Designing a minibinder against a Staphylococcus epidermidis DUF1433 protein

The target is a DUF1433 domain-containing protein from Staphylococcus epidermidis.

Target sequence: MKRKSQKQNIMMNKKKITLFLKYNMKDFRGIKFTEHKRNQMGNFVFKGYVNDDKNKNFTATAYHDDDYQFEGTIGWSEGLSELEKVDLKSVSEIKKEEKNKKDEN

Starting binder sequence: MESFEERVDRRFRELIEKAKKKAEDLEALLAIREDMKKLAKELLEEAESEEEIKIVEVKARRYQRRLLFLILENLWNNDN

Here is the predicted structure of the unmutated complex.
Amino acid sequence: MKRKSQKQNIMMNKKKITLFLKYNMKDFRGIKFTEHKRNQMGNFVFKGYVNDDKNKNFTATAYHDDDYQFEGTIGWSEGLSELEKVDLKSVSEIKKEEKNKKDEN
Amino acid sequence: MESFEERVDRRFRELIEKAKKKAEDLEALLAIREDMKKLAKELLEEAESEEEIKIVEVKARRYQRRLLFLILENLWNNDN
């Protein structure tokens, strides 16, 4: 795998994780990624935190097989769970809603 | 007396506290994950309304996410 395509893949997954957390958390003000590495199956795993609060942290595994939706492959601390909205949306649902909203305007 | 929602929270929290105590034991965490799935099924069978069903579904998802975090932390710490 070329270094360029791996870097692009990392950036794409960070954007999807960010989109997922942005829309599913109350009071989302920002995100920082602290680490990433490949697991033994070759998938990237990402760690970070939300709202400049290291107690609002998460760990996410990027699976190609689920088209990087993260709904079932991201876990988060009790601190971050306090920000959860009642009904969580997948990355696909969020992107579809953003497209529909853009088309109406 | 404990409401249905309070009982749902209590039973899931008991599993999360057990998982926290066993955070370094992946096999135990996976067993607790299966216990949590079974608990969700039991609570759905006990639910007497659509509101109570929604409570179980929402709470189960949230606690399953909490357990997933513990599992992912274990895997991160033990990954070579």

Every structure and effect described here comes from computational prediction, not from measurement.

What does L72K do in the binder's third helix?

Prediction: It is expected to give a weaker binder. Leu72 rests against target Thr59, and with lysine there the binder cannot be placed reliably, perhaps because this surface prefers a nonpolar partner. The starting design remains the parent, the running best that is replaced only when a step improves on it.

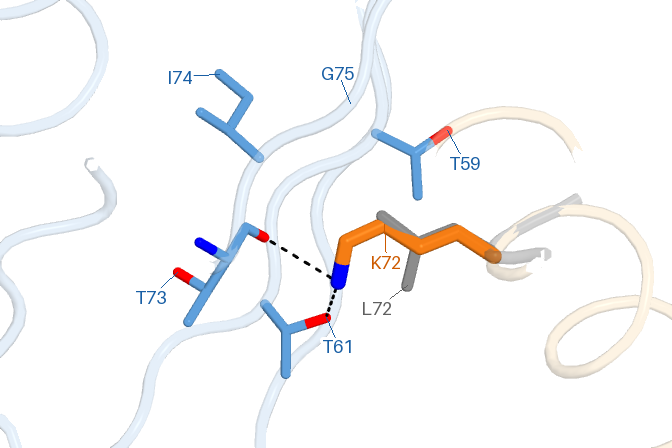
L72K beside target Thr59, Thr61 and Ile74, with the old side chain gray, the new one orange and target residues blue. Only one of the repeated predictions is pictured each time, with dashes for its possible hydrogen bonds; a bond that most other predictions lack is treated as absent in the text.

How do R62Y and E73S fare together?

Prediction: The pair is predicted to be very damaging. Binder Arg62 forms a salt bridge with target Glu84, while binder Glu73 pairs with target Lys47 and hydrogen-bonds to target Thr59. Both replacements are neutral, which may explain why no dependable complex emerges.

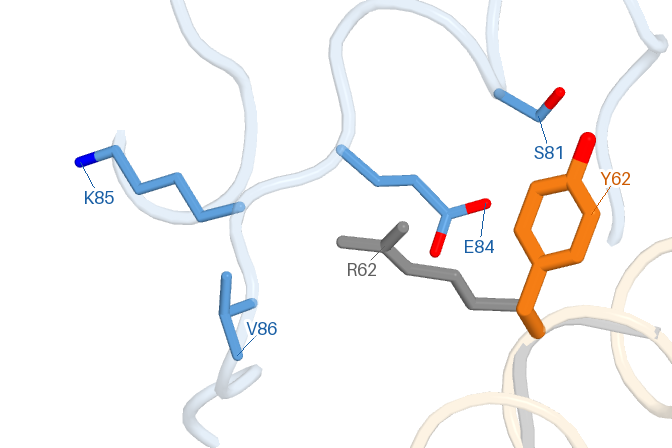
R62Y, overlaid on the parent's pose, near target Ser81, Glu84 and Lys85.

What about F69Y, E73S and W76Y?

Prediction: This step comes out behind, with an uncertain binding position. Binder Phe69 covers target Phe58, Thr59 and Gly75 through Ser77, and binder Trp76 lies across target Glu35 through Lys37, Val45 and Lys47. An added hydroxyl, a lost charge or a smaller ring system could each be responsible.

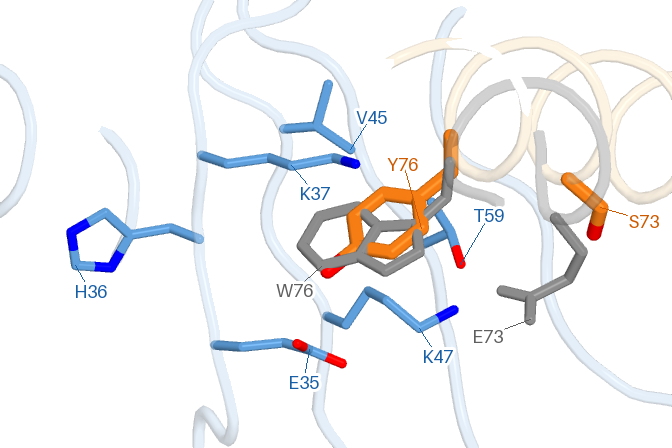
W76Y and E73S near target Lys37, Val45, Lys47 and Thr59.

What follows from R65W, L72I and W76N?

Prediction: A much weaker binder is expected. Binder Arg65 hydrogen-bonds to the backbone of target Glu71 and Ile74, which a rigid indole may be unable to imitate. Isoleucine reshapes the side chain facing target Thr59, and asparagine lacks the broad face of binder Trp76. The modelled complex is too doubtful to separate these effects.

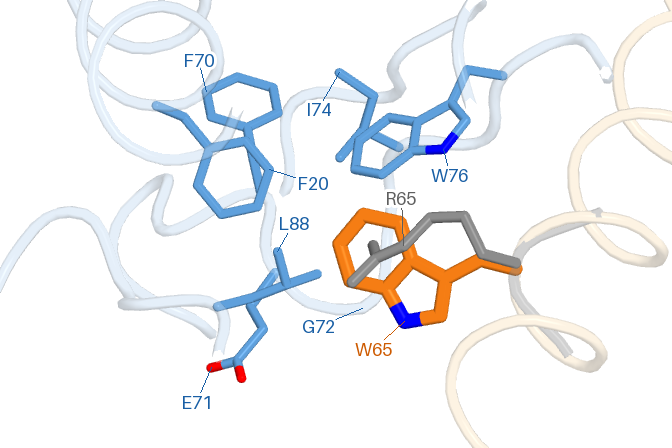
R65W, overlaid on the parent's pose, among target Glu71, Ile74, Trp76 and Leu88.

What does R66M do alone?

Prediction: It is predicted to be advantageous. Methionine gives up a salt bridge with target Glu78 but lies against both that residue and target Ser81. Binder Arg13, on the first helix, takes over the salt bridge, and binder Arg65 gains a backbone-to-backbone hydrogen bond with target Trp76. The design thus seems to add packing while keeping a charge pair, and it becomes the parent.

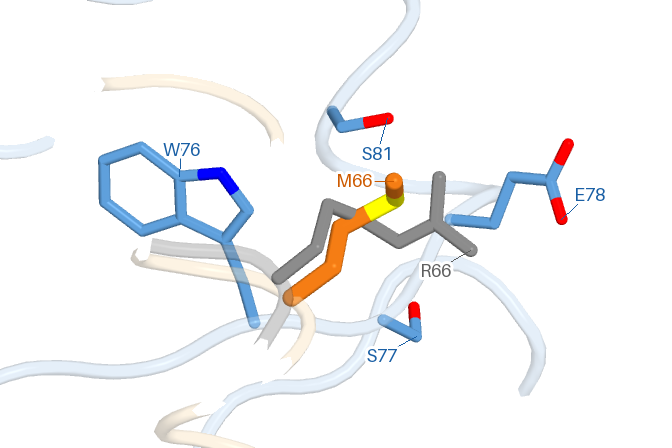
R66M beside target Glu78 and Ser81.

How does the design respond to L68F, F69M and D79A?

Prediction: It falls far behind and has no convincing docked position. In the parent, Leu68 sits on target Thr73 through Gly75, Phe69 spans neighboring target strands, and loop residue Asp79 hydrogen-bonds to target Gln40. Extra bulk at 68, a missing ring at 69 or the lost polar group could all contribute.

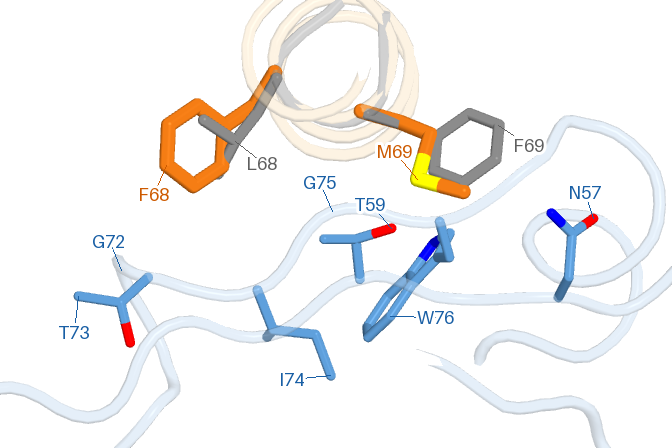
F69M and L68F near target Asn57, Thr59, Ile74 and Gly75.

What is the effect of R65F?

Prediction: This substitution is predicted to be severely damaging, leaving the binder's placement unresolved. A phenyl ring cannot reproduce arginine's hydrogen bonds to the backbone of target Glu71 and Ile74, and nonpolar bulk alone apparently does not compensate.

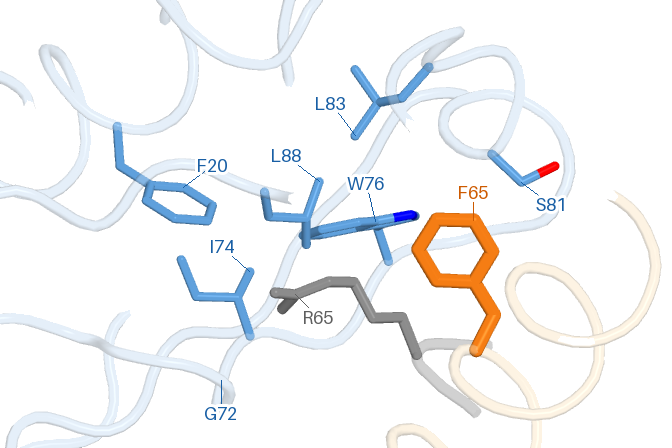
R65F among target Ile74, Trp76 and Leu88.

What happens with K54P, R65N and L68A?

Prediction: The result is expected to be a weaker binder. Proline removes the salt bridge to target Asp87 and may strain the helix. Binder Asn65 stays against target Trp76 but misses the backbone of target Glu71 and Ile74, while binder Ala68 only grazes the strand that leucine covers.

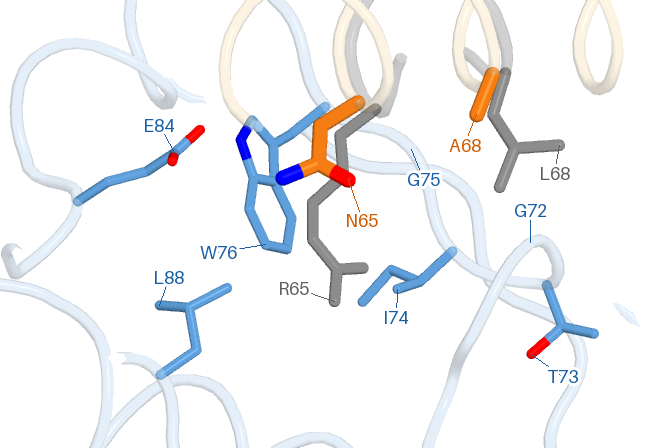
R65N and L68A near target Ile74, Gly75 and Trp76.

How do L68M and F69H compare with the parent?

Prediction: They come out behind. Binder Met68 keeps target Gly75 but loses target Thr73 and Ile74. Binder His69 gains a hydrogen bond to target Asn57 and leaves target Thr59. The thinner packing may outweigh the gains, which include a salt bridge from binder Arg61 to target Glu84.

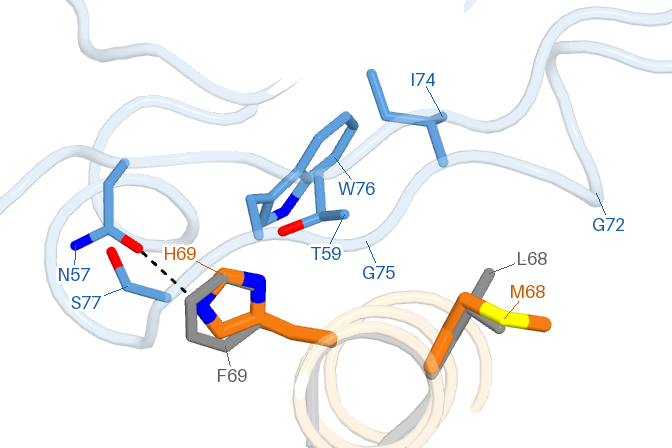
F69H and L68M near target Asn57, Thr59, Ile74 and Gly75.

What comes of I16L, R65Y and L68M?

Prediction: This design is expected to be a much stronger binder, and all three substitutions carry forward. Binder Tyr65 nestles against target Ile74, Trp76 and Leu88, keeping the backbone bond to that tryptophan. Binder Met68 covers target Ile74 and Gly75, while binder Leu16 makes no lasting contact. Binder Arg62 also gains a hydrogen bond to target Ser81, and binder Leu72 reaches target Ile74.

Tyrosine's packing is a plausible cause, though this step does not isolate it. Given phenylalanine's result, the hydroxyl or the accompanying substitutions presumably matter, but the contacts do not show how.

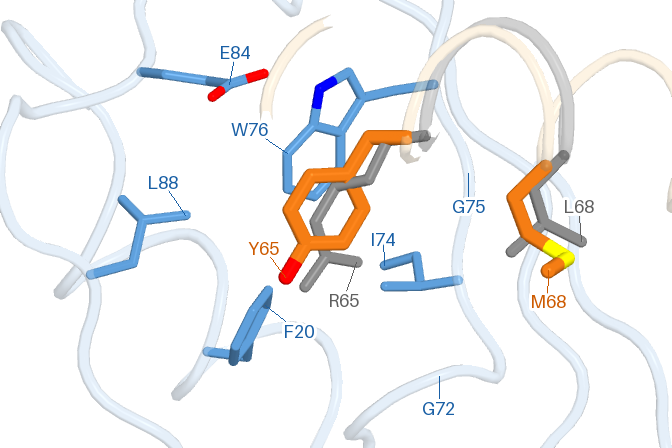
R65Y and L68M among target Ile74, Gly75, Trp76 and Leu88.

Where do K54W, M66V and F69T leave the design?

Prediction: It lands far behind, without a trustworthy arrangement on the target. Tryptophan cannot form the salt bridge with target Asp87. Valine and threonine are short, branched residues that suit helices poorly and probably cover less of the target around Gly75 through Glu78.

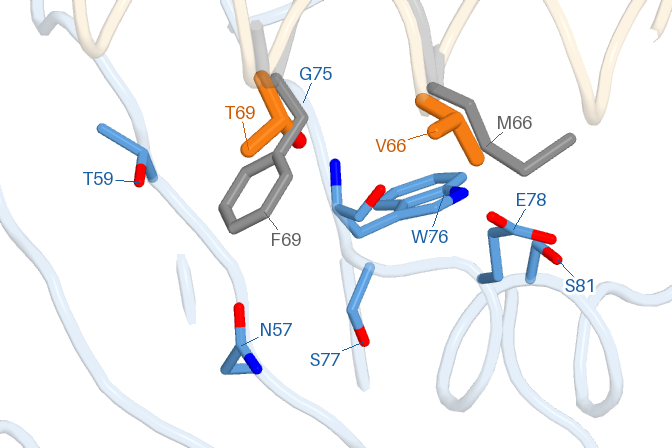
F69T and M66V near target Asn57, Gly75, Glu78 and Ser81.

What do V58S, L72K and N80K do?

Prediction: Together they are predicted to be highly damaging. Binder Lys72 adds hydrogen bonds to target Thr61 and the backbone of target Thr73, yet binder Lys54 loses target Asp87 and binder Phe69 loses target Thr59. Binder Lys80 lets go of target Gln40, and position 58 still only brushes target Val86. The new bonds apparently cannot offset the losses.

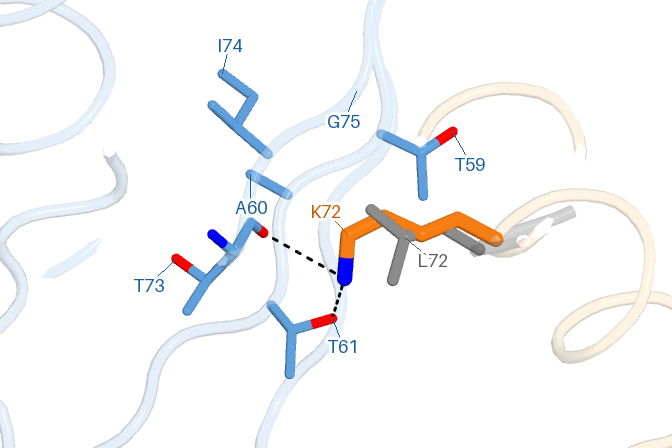
L72K near target Thr59, Thr61 and Thr73.

What if the substitutions are M66H and E73Q?

Prediction: A far weaker binder is expected. Binder His66 hydrogen-bonds to target Ser81 but leaves target Glu78, which now has the like charge of binder Glu17 nearby. Binder Gln73 reduces the salt bridge with target Lys47 to a hydrogen bond and loses target Thr59. Poorer charge matching may be the cause, even though binder Arg62 regains its pairing with target Glu84.

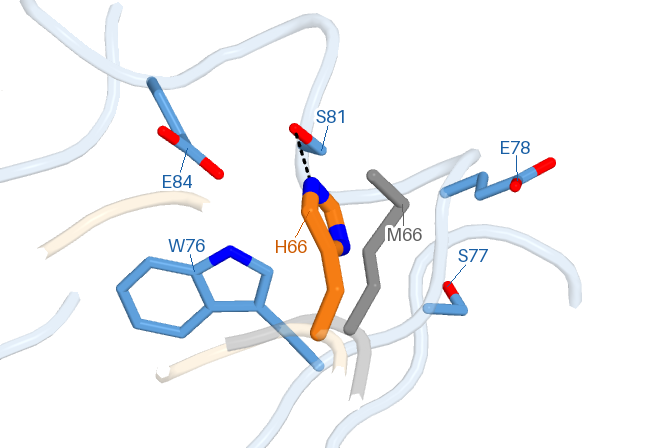
M66H beside target Glu78, Ser81 and Glu84.

How does a step with R61E and Y65Q turn out?

Prediction: It comes out well behind. Binder Arg61 pairs with target Glu84 and hydrogen-bonds to the backbone of target Lys85 and Val86, whereas glutamate loses those bonds and sets acid against acid. Binder Gln65 keeps target Trp76 but loses target Ile74 and Leu88. Either change could be costly.

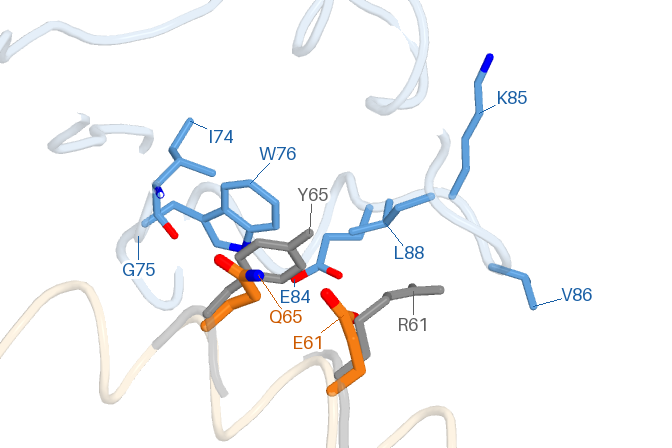
Y65Q and R61E near target Ile74, Trp76, Glu84 and Leu88.

What about K20R with F69H?

Prediction: The pair comes out ahead and joins the parent. Binder Arg20 turns a glancing contact with target Glu78 into a salt bridge. Binder His69 covers less surface than phenylalanine but hydrogen-bonds to target Asn57 and the backbone of target Ser77. Since F69H also appears in an earlier step that falls behind, the gain may come from Arg20 or depend on the changed surroundings.

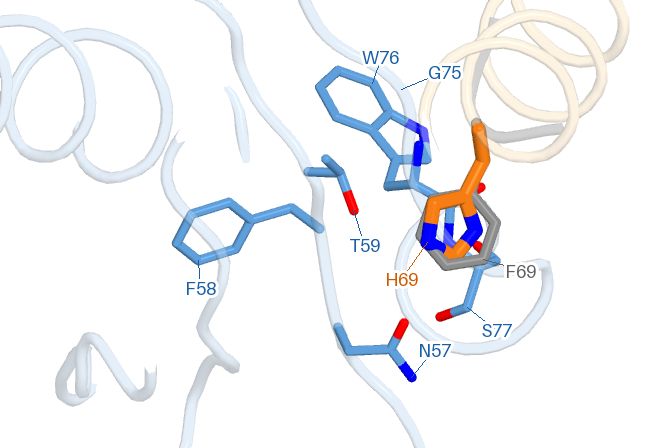
F69H near target Asn57, Gly75, Trp76 and Ser77.

What does Y65K do on its own?

Prediction: It is predicted to be very damaging. Lysine hydrogen-bonds to the backbone of target Glu71 and Ile74, like the original arginine, but no longer packs against target Glu71 or Leu88. This suggests that tyrosine's fit is worth more here than those bonds.

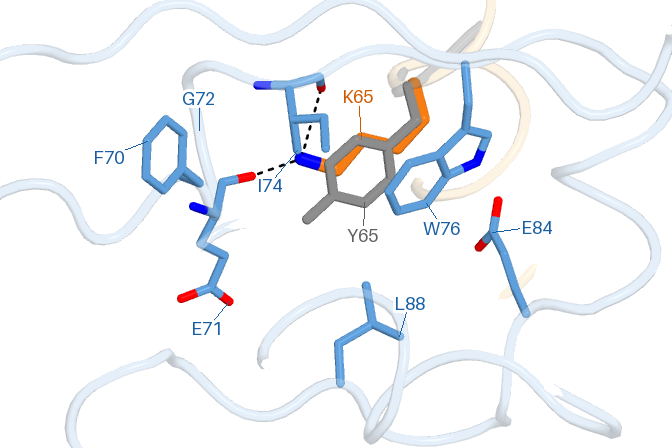
Y65K among target Glu71, Ile74, Trp76 and Leu88.

How do Q64K and L72H perform?

Prediction: They are expected to make a much weaker binder. Binder position 64 has no stable target contact before or after. Binder His72 trades packing on target Ile74 for a bond to the backbone of target Thr73. Nearby, binder His69 and Glu73 lose their hydrogen bonds to target Ser77 and Thr59, respectively, so histidine may unsettle its neighbors.

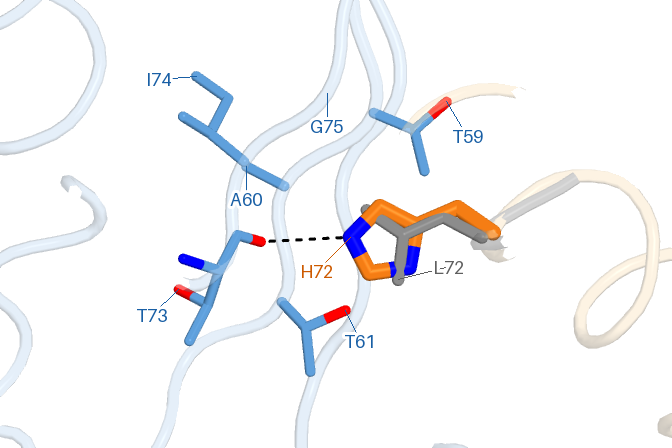
L72H beside target Thr59, Thr73 and Ile74.

What results from R61Y and L72W?

Prediction: The design comes out far behind, with no reliable binding geometry. Tyrosine removes the charge facing target Glu84, and tryptophan may be too large for leucine's place against target Thr59 and Ile74.

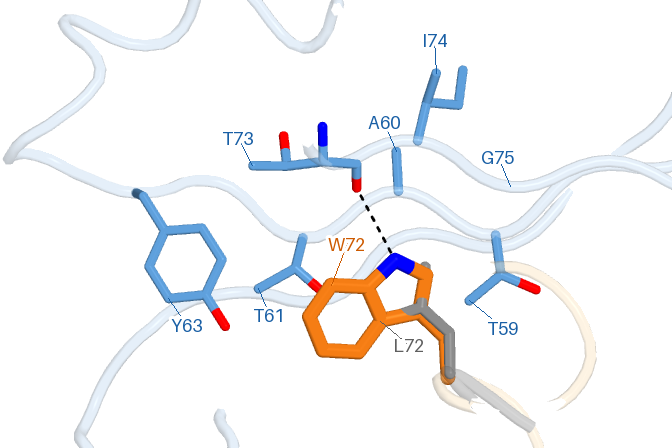
L72W near target Thr59, Thr61, Tyr63 and Ile74.

The best design overall carries I16L, K20R, R65Y, M66 in place of the original Arg66, L68M and F69H, and is predicted to be a much stronger binder than the start.

Final binder sequence: MESFEERVDRRFRELLEKARKKAEDLEALLAIREDMKKLAKELLEEAESEEEIKIVEVKARRYQYMLMHLILENLWNNDN

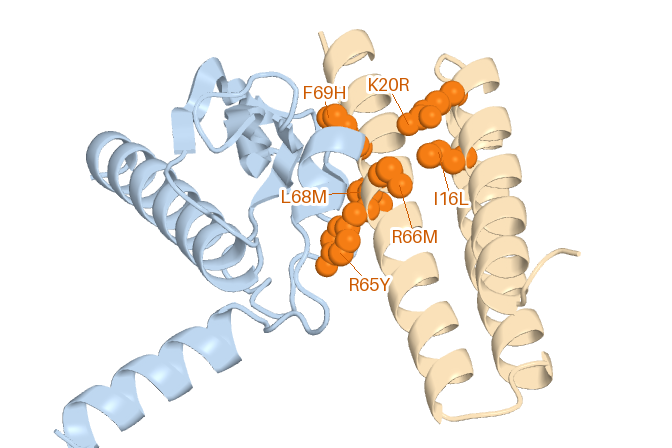
The whole final complex, with the target pale blue, the binder pale orange and side chains that differ from the start as orange spheres.

What does this target want from a binder?

The predictions favor a third helix that packs closely against the target's strands. At its center they prefer tyrosine at binder position 65, against target Ile74, Trp76 and Leu88, and methionine over arginine at 66. Leucine or methionine at 68, phenylalanine or histidine at 69, leucine at 72 and tryptophan at 76 complete the binder's contact face, although positions 68, 69 and 76 are only tested in combinations.

Around that face, the predictions favor complementary charges: binder Arg13 and Arg20 for target Glu78, binder Lys54 for target Asp87, binder Arg61 for target Glu84, and binder Glu73 for target Lys47. They most clearly disfavor phenylalanine or lysine at 65 and lysine at 72. Combinations that remove those charge pairs or put short side chains at the central positions also fall behind, and an added hydrogen bond often fails to make up for lost packing.